# A helical minibinder against an ArnR1-like winged helix domain

An isoleucine offered the most distinctive foothold on the ArnR1-like winged helix-turn-helix domain-containing protein from Vulcanisaeta: a greasy helical side chain on a surface otherwise rich in charged and polar groups. Every structure and binding effect described here, however plausible, was computed rather than measured.

Target sequence: MYRKKPRTRVEIYADILLSLDKMGSCDKLSRLAMMVGVPYDRLIRYLNELKNLGLIRWEPYSGVYLTRKGLETLINAQSNRDNLVLILTEISQSVKTVT

Starting 79-residue binder: MDEVVKKLAKRLIEVSKENFKGPFTYLVEKAAEQYVKGEITPEILARWLKHIIKFAEEEGEKFSEEQLKIMNEIIKEVA

Folding the sequences together gives this model.
Amino acid sequence: MYRKKPRTRVEIYADILLSLDKMGSCDKLSRLAMMVGVPYDRLIRYLNELKNLGLIRWEPYSGVYLTRKGLETLINAQSNRDNLVLILTEISQSVKTVT
Amino acid sequence: MDEVVKKLAKRLIEVSKENFKGPFTYLVEKAAEQYVKGEITPEILARWLKHIIKFAEEEGEKFSEEQLKIMNEIIKEVA
Repeated sequence: MYRKKPRTRVEIYADILLSLDKMGSCDKLSRLAMMVGVPYDRLIRYLNELKNLGLIRWEPYSGVYLTRKGLETLINAQSNRDNLVLILTEISQSVKTVT
Repeated sequence: MDEVVKKLAKRLIEVSKENFKGPFTYLVEKAAEQYVKGEITPEILARWLKHIIKFAEEEGEKFSEEQLKIMNEIIKEVA
């Protein structure tokens, strides 16, 4: 199998949410970075963006969790990565247009 | 395991429809329906139910005793 093409931002969001679903919660961000396949510093930026979208909670001593909105997004996508990317694209665009 | 979990999921849908619906009751019903339709695996269903129970407890939404019993039975059966 050849290597996959570089992922878009929204594809990386999807992979993070899918990883958090499997883990339940994550208090070791280095493990999350490894599972998603992104450098730690980039993971930090993606997590802040997902937090701003309301899809995760990130607390310094409690770790990273899905919110109700994050879980609902996964359920609506049936944990299908392509469906999740489509839904996340719409969520990302909707939040950006709200002032 | 498939038949046991499927029977439990069908009952969970029925019980969820009969109770007052909050946002987490809706998520339970939807997850169980997706499993019965063959759209997700038993492992995914069980994992989502664990999340839903934890989130509902944090936000103060109560499930009926029957709903919670069935959800826990599914989680145990898949474990």

That isoleucine, the target's I75, formed a hydrophobic patch with L71 and L74. From the binder's second helix, L27 lay against target E72 and I75, while P23 and F24 met R68. From its third helix, W48 covered the patch, F55 reached L71, and R47 and H51 engaged target D21. The loop between those helices met target Q78. Each variant was built from the incumbent, the best design up to that point.

## 1. L27I

When introduced into this binder, L27I was predicted to impair binding. The leucine had rested against target E72 and I75, and the variant could not be placed reliably. Isoleucine is equally hydrophobic but branches nearer the backbone, so shape probably mattered here.

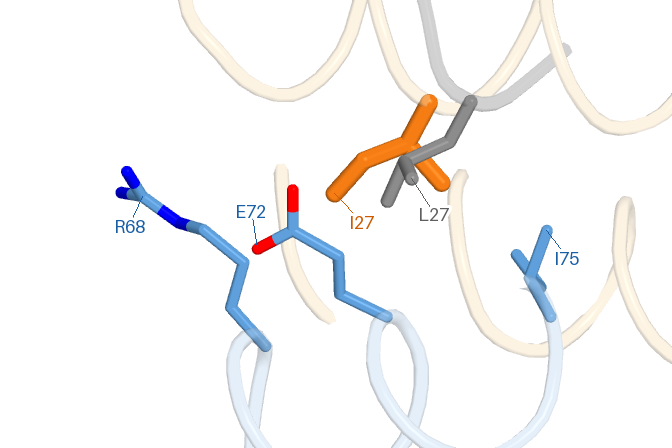
L27I near target R68, E72 and I75, with the old side chain gray, the new one orange and target residues blue. Here and below, any dashes link polar atoms that lie close in one sampled model; the description keeps to bonds found in a majority of the models.

## 2. L27K

Introducing L27K sharply decreased the predicted affinity, leaving no trustworthy binding mode. Lysine might have paired with target E72, but presumably could not replace leucine's branched, nonpolar cover over I75.

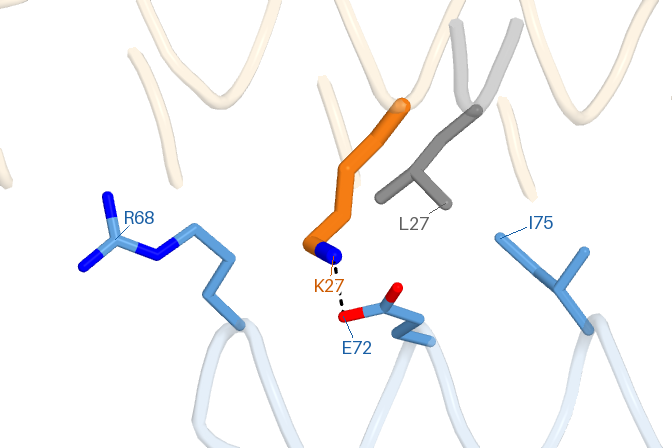
L27K beside target R68, E72 and I75.

## 3. E39K and H51M

Taken together, E39K and H51M appeared to favor binding in the model, and both were kept. In the binder's loop, K39 still touched target Q78 but lost the glutamate's hydrogen bond, while binder Q34 gained one to Q78. On the third helix, H51 had hydrogen-bonded to target D21 and touched G24 and L71; M51 instead settled against L66 and L71. Binder K30 also drew back from target I75, and R47 from K22. Methionine plausibly suited the leucines, though neither substitution was tested alone.

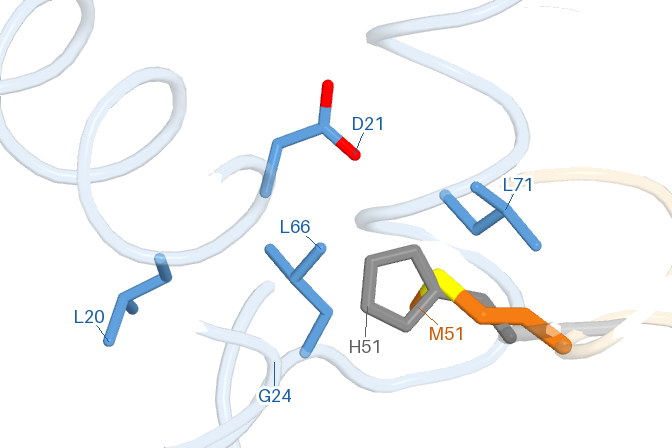
H51M among target L20, D21, G24, L66 and L71.

## 4. I52R

I52R was likely a major setback for predicted binding. I52, on the binder's third helix, had leaned on target L71, and the variant's placement was uncertain. A long, charged arginine was probably a poor match for that nonpolar contact.

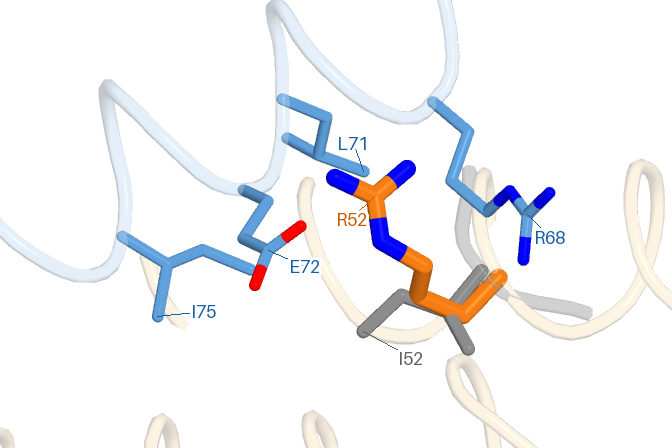
I52R, laid onto the earlier design's pose, near target R68, L71, E72 and I75.

## 5. W48Y

In terms of predicted binding, W48Y was roughly level with the incumbent, which stayed. The tryptophan had hydrogen-bonded to target D21 and spread across L71, L74, I75, Q78 and S79. Tyrosine kept the I75 contact and made hydrogen bonds to S79 and the L74 backbone, while binder K30 returned to I75. These gains may have offset the smaller ring.

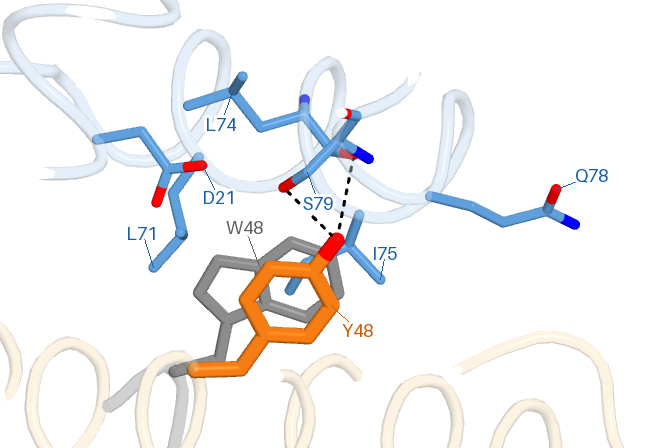
W48Y with target D21, L71, L74, I75, Q78 and S79.

## 6. W48K

In this binder, W48K severely impaired computed binding, and no dependable complex emerged. Lysine could in principle reach target D21, but lacks the broad face that tryptophan laid over the hydrophobic patch. Given tyrosine's showing, an aromatic ring seemed to be what counted.

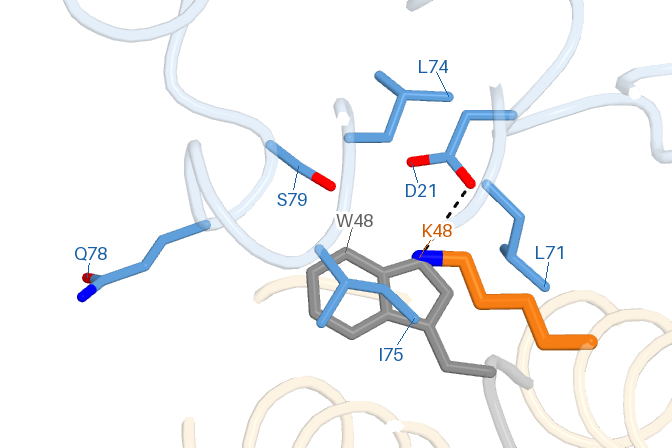
W48K with target D21, L71, L74, I75, Q78 and S79.

## 7. E59D

Introducing E59D lowered the expected affinity and left the pose in doubt. E59, late in the third helix, had formed a salt bridge with target R68 in the starting design but had no stable contact in the incumbent. The contacts therefore did not explain the loss; aspartate's weaker helix propensity is one possibility.

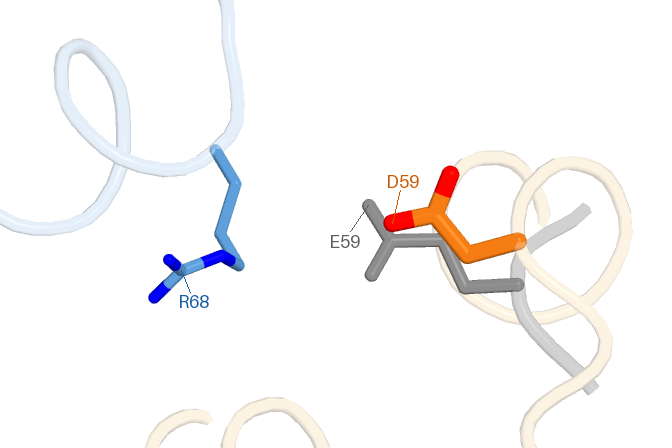
E59D near target R68.

## 8. Q34N

Taken on its own, Q34N appeared to favor binding in the prediction and joined the incumbent. On the second helix, the shorter amide retained glutamine's hydrogen bond to the target's I75 backbone and its contact with Q78, though not the hydrogen bond to Q78. No new contact accounted for the gain, but asparagine may give up less flexibility on reaching the same backbone.

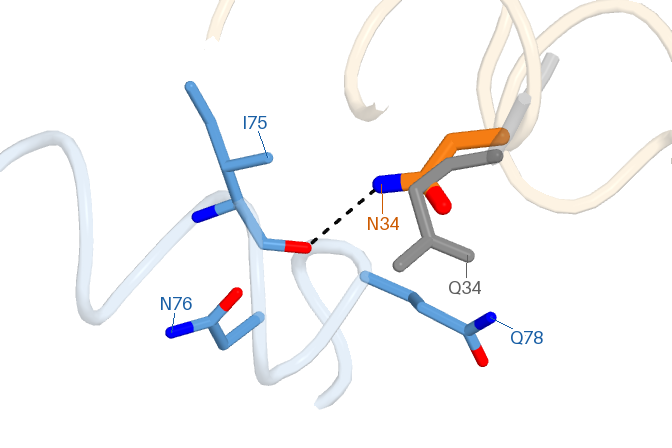
Q34N beside target I75, N76 and Q78.

## 9. L27I and R47K

L27I with R47K was likely a large setback for modelled binding, with no credible pose. R47 had held target D21 through a salt bridge and a backbone hydrogen bond, a combination that suits arginine's forked tip. L27I had already done harm alone beside target E72 and I75, so the lysine's share remained unclear.

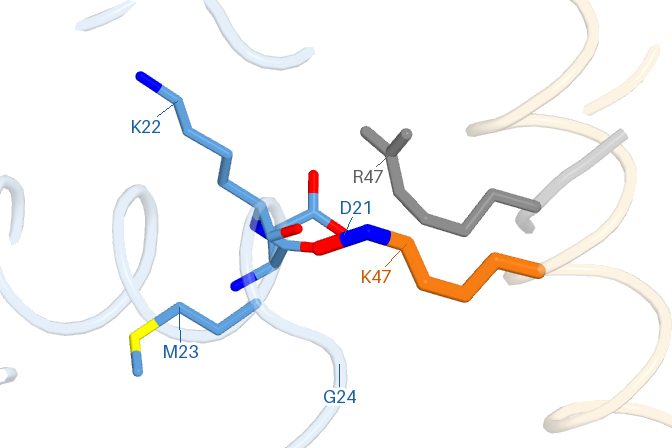
R47K near target D21, K22, M23 and G24.

## 10. E58D

For predicted binding, E58D was neither a clear gain nor a clear loss, and it was not kept. E58, on the third helix, had only grazed target R57, and the shorter aspartate made no lasting contact. Apparently there was little to lose in this incumbent.

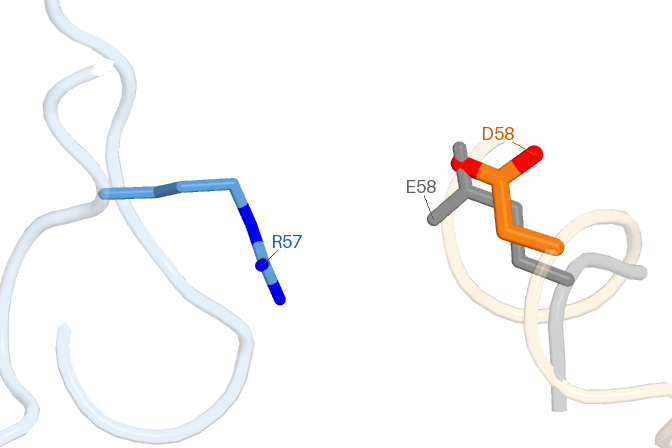
E58D near target R57.

## 11. L27Q, K30L and E58D

When introduced together, L27Q, K30L and E58D greatly impaired predicted binding and left the binder's position unresolved. K30 had only brushed target I75, and E58D had been about neutral alone. Suspicion fell on the polar glutamine replacing leucine against target E72 and I75, although K30L could have contributed.

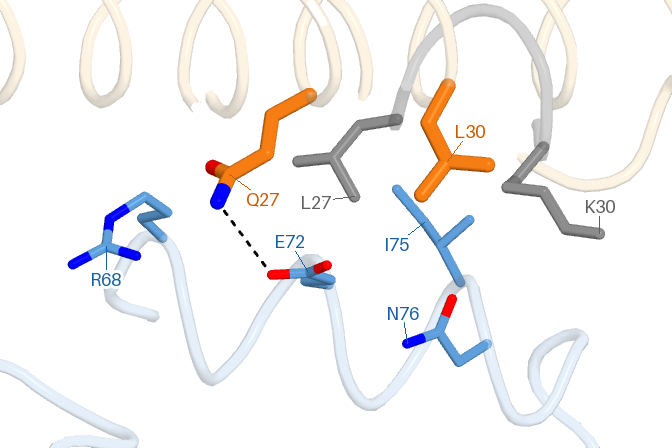
L27Q and K30L near target R68, E72, I75 and N76.

## 12. L27R

Introducing L27R steeply reduced the computed affinity, with no convincing docked arrangement. As with lysine, a possible pairing with target E72 apparently could not make up for losing leucine's fit against I75.

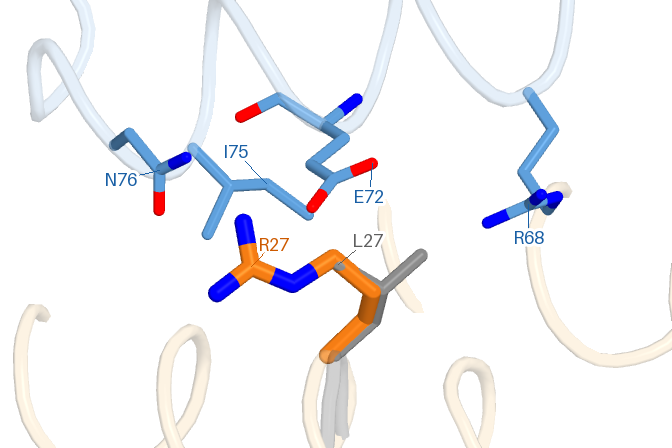
L27R, laid onto the earlier design's pose, near target R68, E72, I75 and N76.

## 13. F24I, M51F and F55R

As a set, F24I, M51F and F55R appeared to disfavor binding strongly, and the predicted complex was unreliable. F24 had met target R68, M51 had met L66 and L71, and F55 had met T67, R68 and L71. Losing a ring, stiffening position 51 or bringing positive charge near R68 could each have hurt.

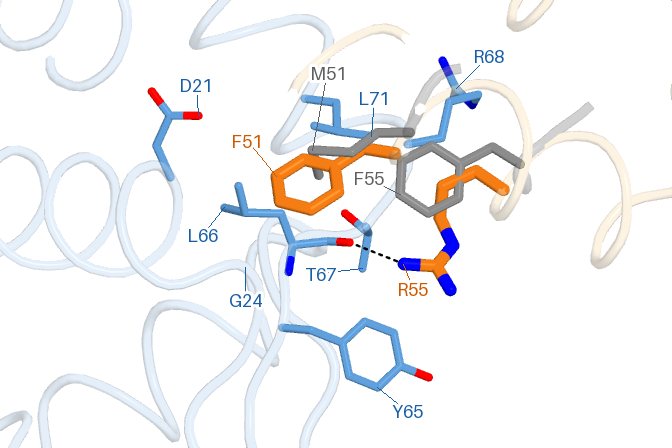
F55R and M51F among target D21, G24, Y65, L66, T67, R68 and L71.

## 14. F55L

F55L was likely an improvement in predicted binding and was carried forward. Phenylalanine had pressed against target T67, R68 and L71, whereas leucine only skimmed these and L66. Meanwhile binder P23 gained contact with R68, N34 hydrogen-bonded to Q78, and M51 exchanged L66 for D21. The smaller side chain may have let the whole binder seat better.

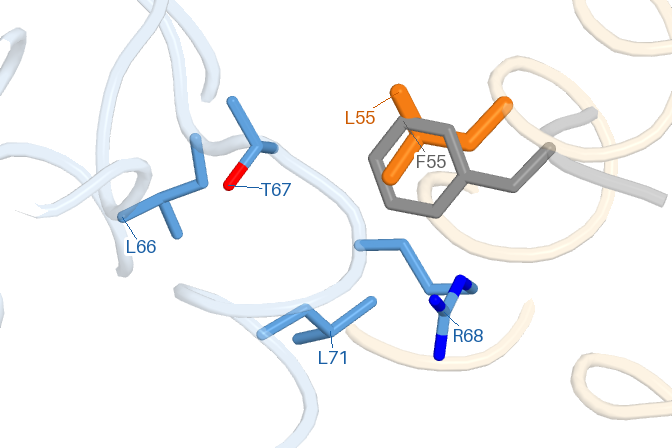
F55L beside target L66, T67, R68 and L71.

## 15. M1S, Y35R and K62E

In terms of computed binding, M1S, Y35R and K62E together improved on the incumbent, and all were retained. These positions, at the binder's N-terminus, on its second helix and in a loop, had no persistent target contact before or after. The effect was presumably indirect, perhaps through folding or charge distribution, and could not be assigned to one substitution.

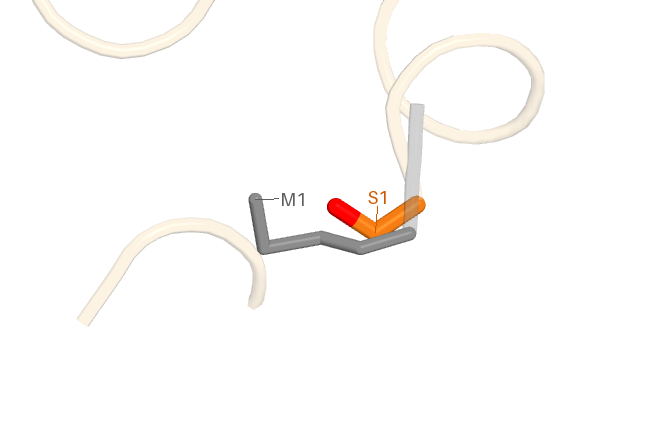
M1S, with no target residue close enough to be drawn.

## 16. L55F

When introduced into this binder, L55F weakened predicted binding. L55 had by now come to rest against Y65 on a target strand. Phenylalanine returned to T67, R68 and L71, and binder M51 lost its contact with target D21. This reversal supported the idea that the ring's bulk compromised the fit elsewhere.

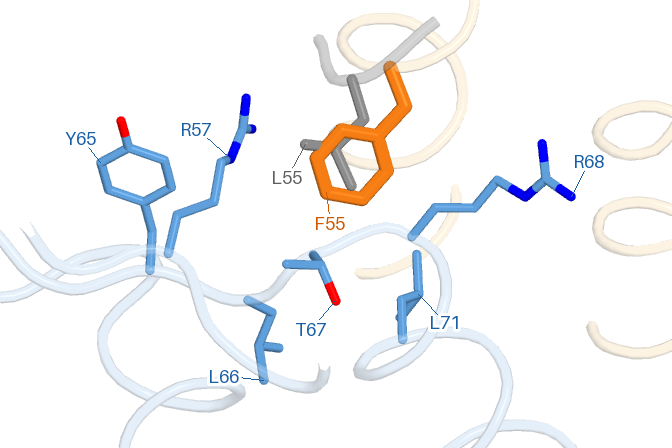
L55F among target R57, Y65, L66, T67, R68 and L71.

## 17. L27E

Introducing L27E markedly decreased the expected affinity, and no pose could be trusted. Glutamate removed leucine's nonpolar contact with target I75 and may also have repelled E72. Since positive charges fared badly too, losing leucine's fit was the likelier common cause.

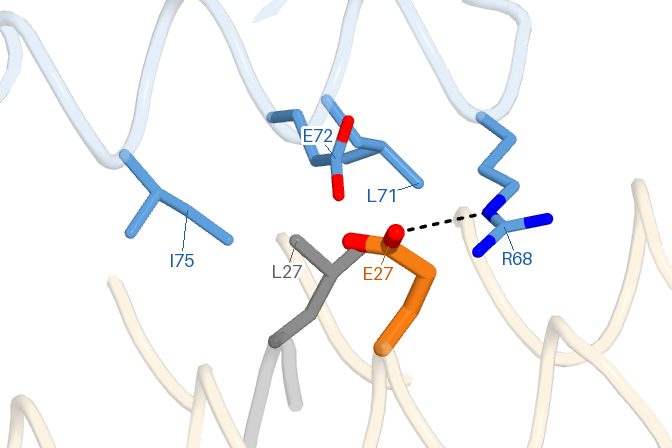
L27E near target R68, L71, E72 and I75.

## 18. Y26K

On its own, Y26K appeared roughly binding-neutral in the model and was not adopted. Y26, on the second helix, had made only glancing contact with target E72. Lysine formed no stable interaction despite its complementary charge, although binder K30 gained a hydrogen bond to target N76. The position seemed peripheral.

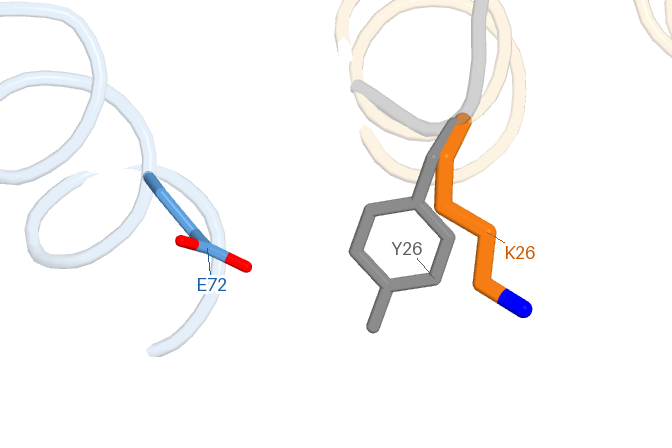
Y26K near target E72.

## 19. P23D, M51Y and E59W

P23D, M51Y and E59W together were likely a severe setback for predicted binding. D23 added a salt bridge with target R68. Y51 kept methionine's contact with L71, lost D21, and hydrogen-bonded to the G24 and L66 backbones. W59 lost glutamate's faint contact with R68. The new bonds made the result hard to explain from contacts; crowding by the ring or loss of proline's rigidity may have contributed.

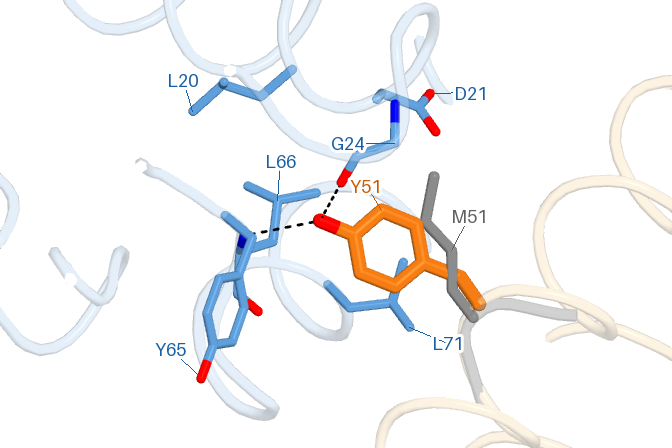
M51Y among target L20, D21, G24, Y65, L66 and L71.

## The best design and what the target wants

The best design was variant 15, carrying M1S, Q34N, Y35R, E39K, H51M, F55L and K62E. Its interface was confidently modelled, and its predicted binding was far better than the starting design's.

Final binder: SDEVVKKLAKRLIEVSKENFKGPFTYLVEKAAENRVKGKITPEILARWLKMIIKLAEEEGEEFSEEQLKIMNEIIKEVA

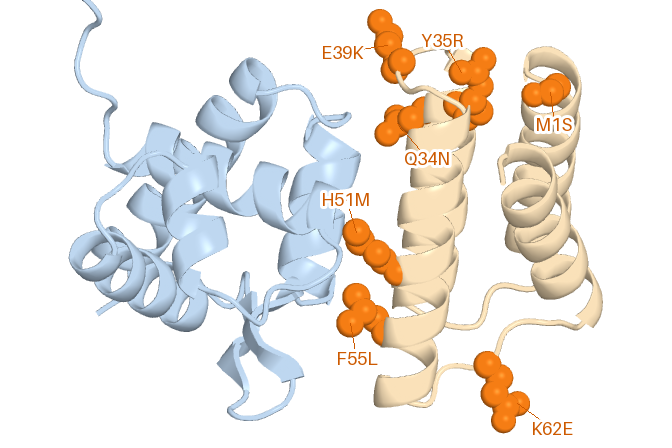
The final complex, with the target pale blue, the binder pale orange and side chains that differ from the start as orange spheres.

The predictions favored well-fitted hydrophobic cover over the target's L71 and I75. That meant leucine specifically at binder position 27, an aromatic at 48 (tryptophan or tyrosine), and isoleucine over arginine at 52. Leucine was preferred to phenylalanine at 55. Methionine was the best-supported choice at 51, though that position was never changed alone.

Around this core, the predictions favored asparagine at 34, bonded to the target's I75 backbone and Q78, and glutamate over aspartate at 59. The final model also placed binder R47 against target D21, P23 and F24 against R68, K39 and I40 against Q78, and E58 in a salt bridge with R57, though none was shown to be essential. Above all, the predictions argued against charge at 27, 48 or 52, and against trusting extra polar bonds at the expense of fit.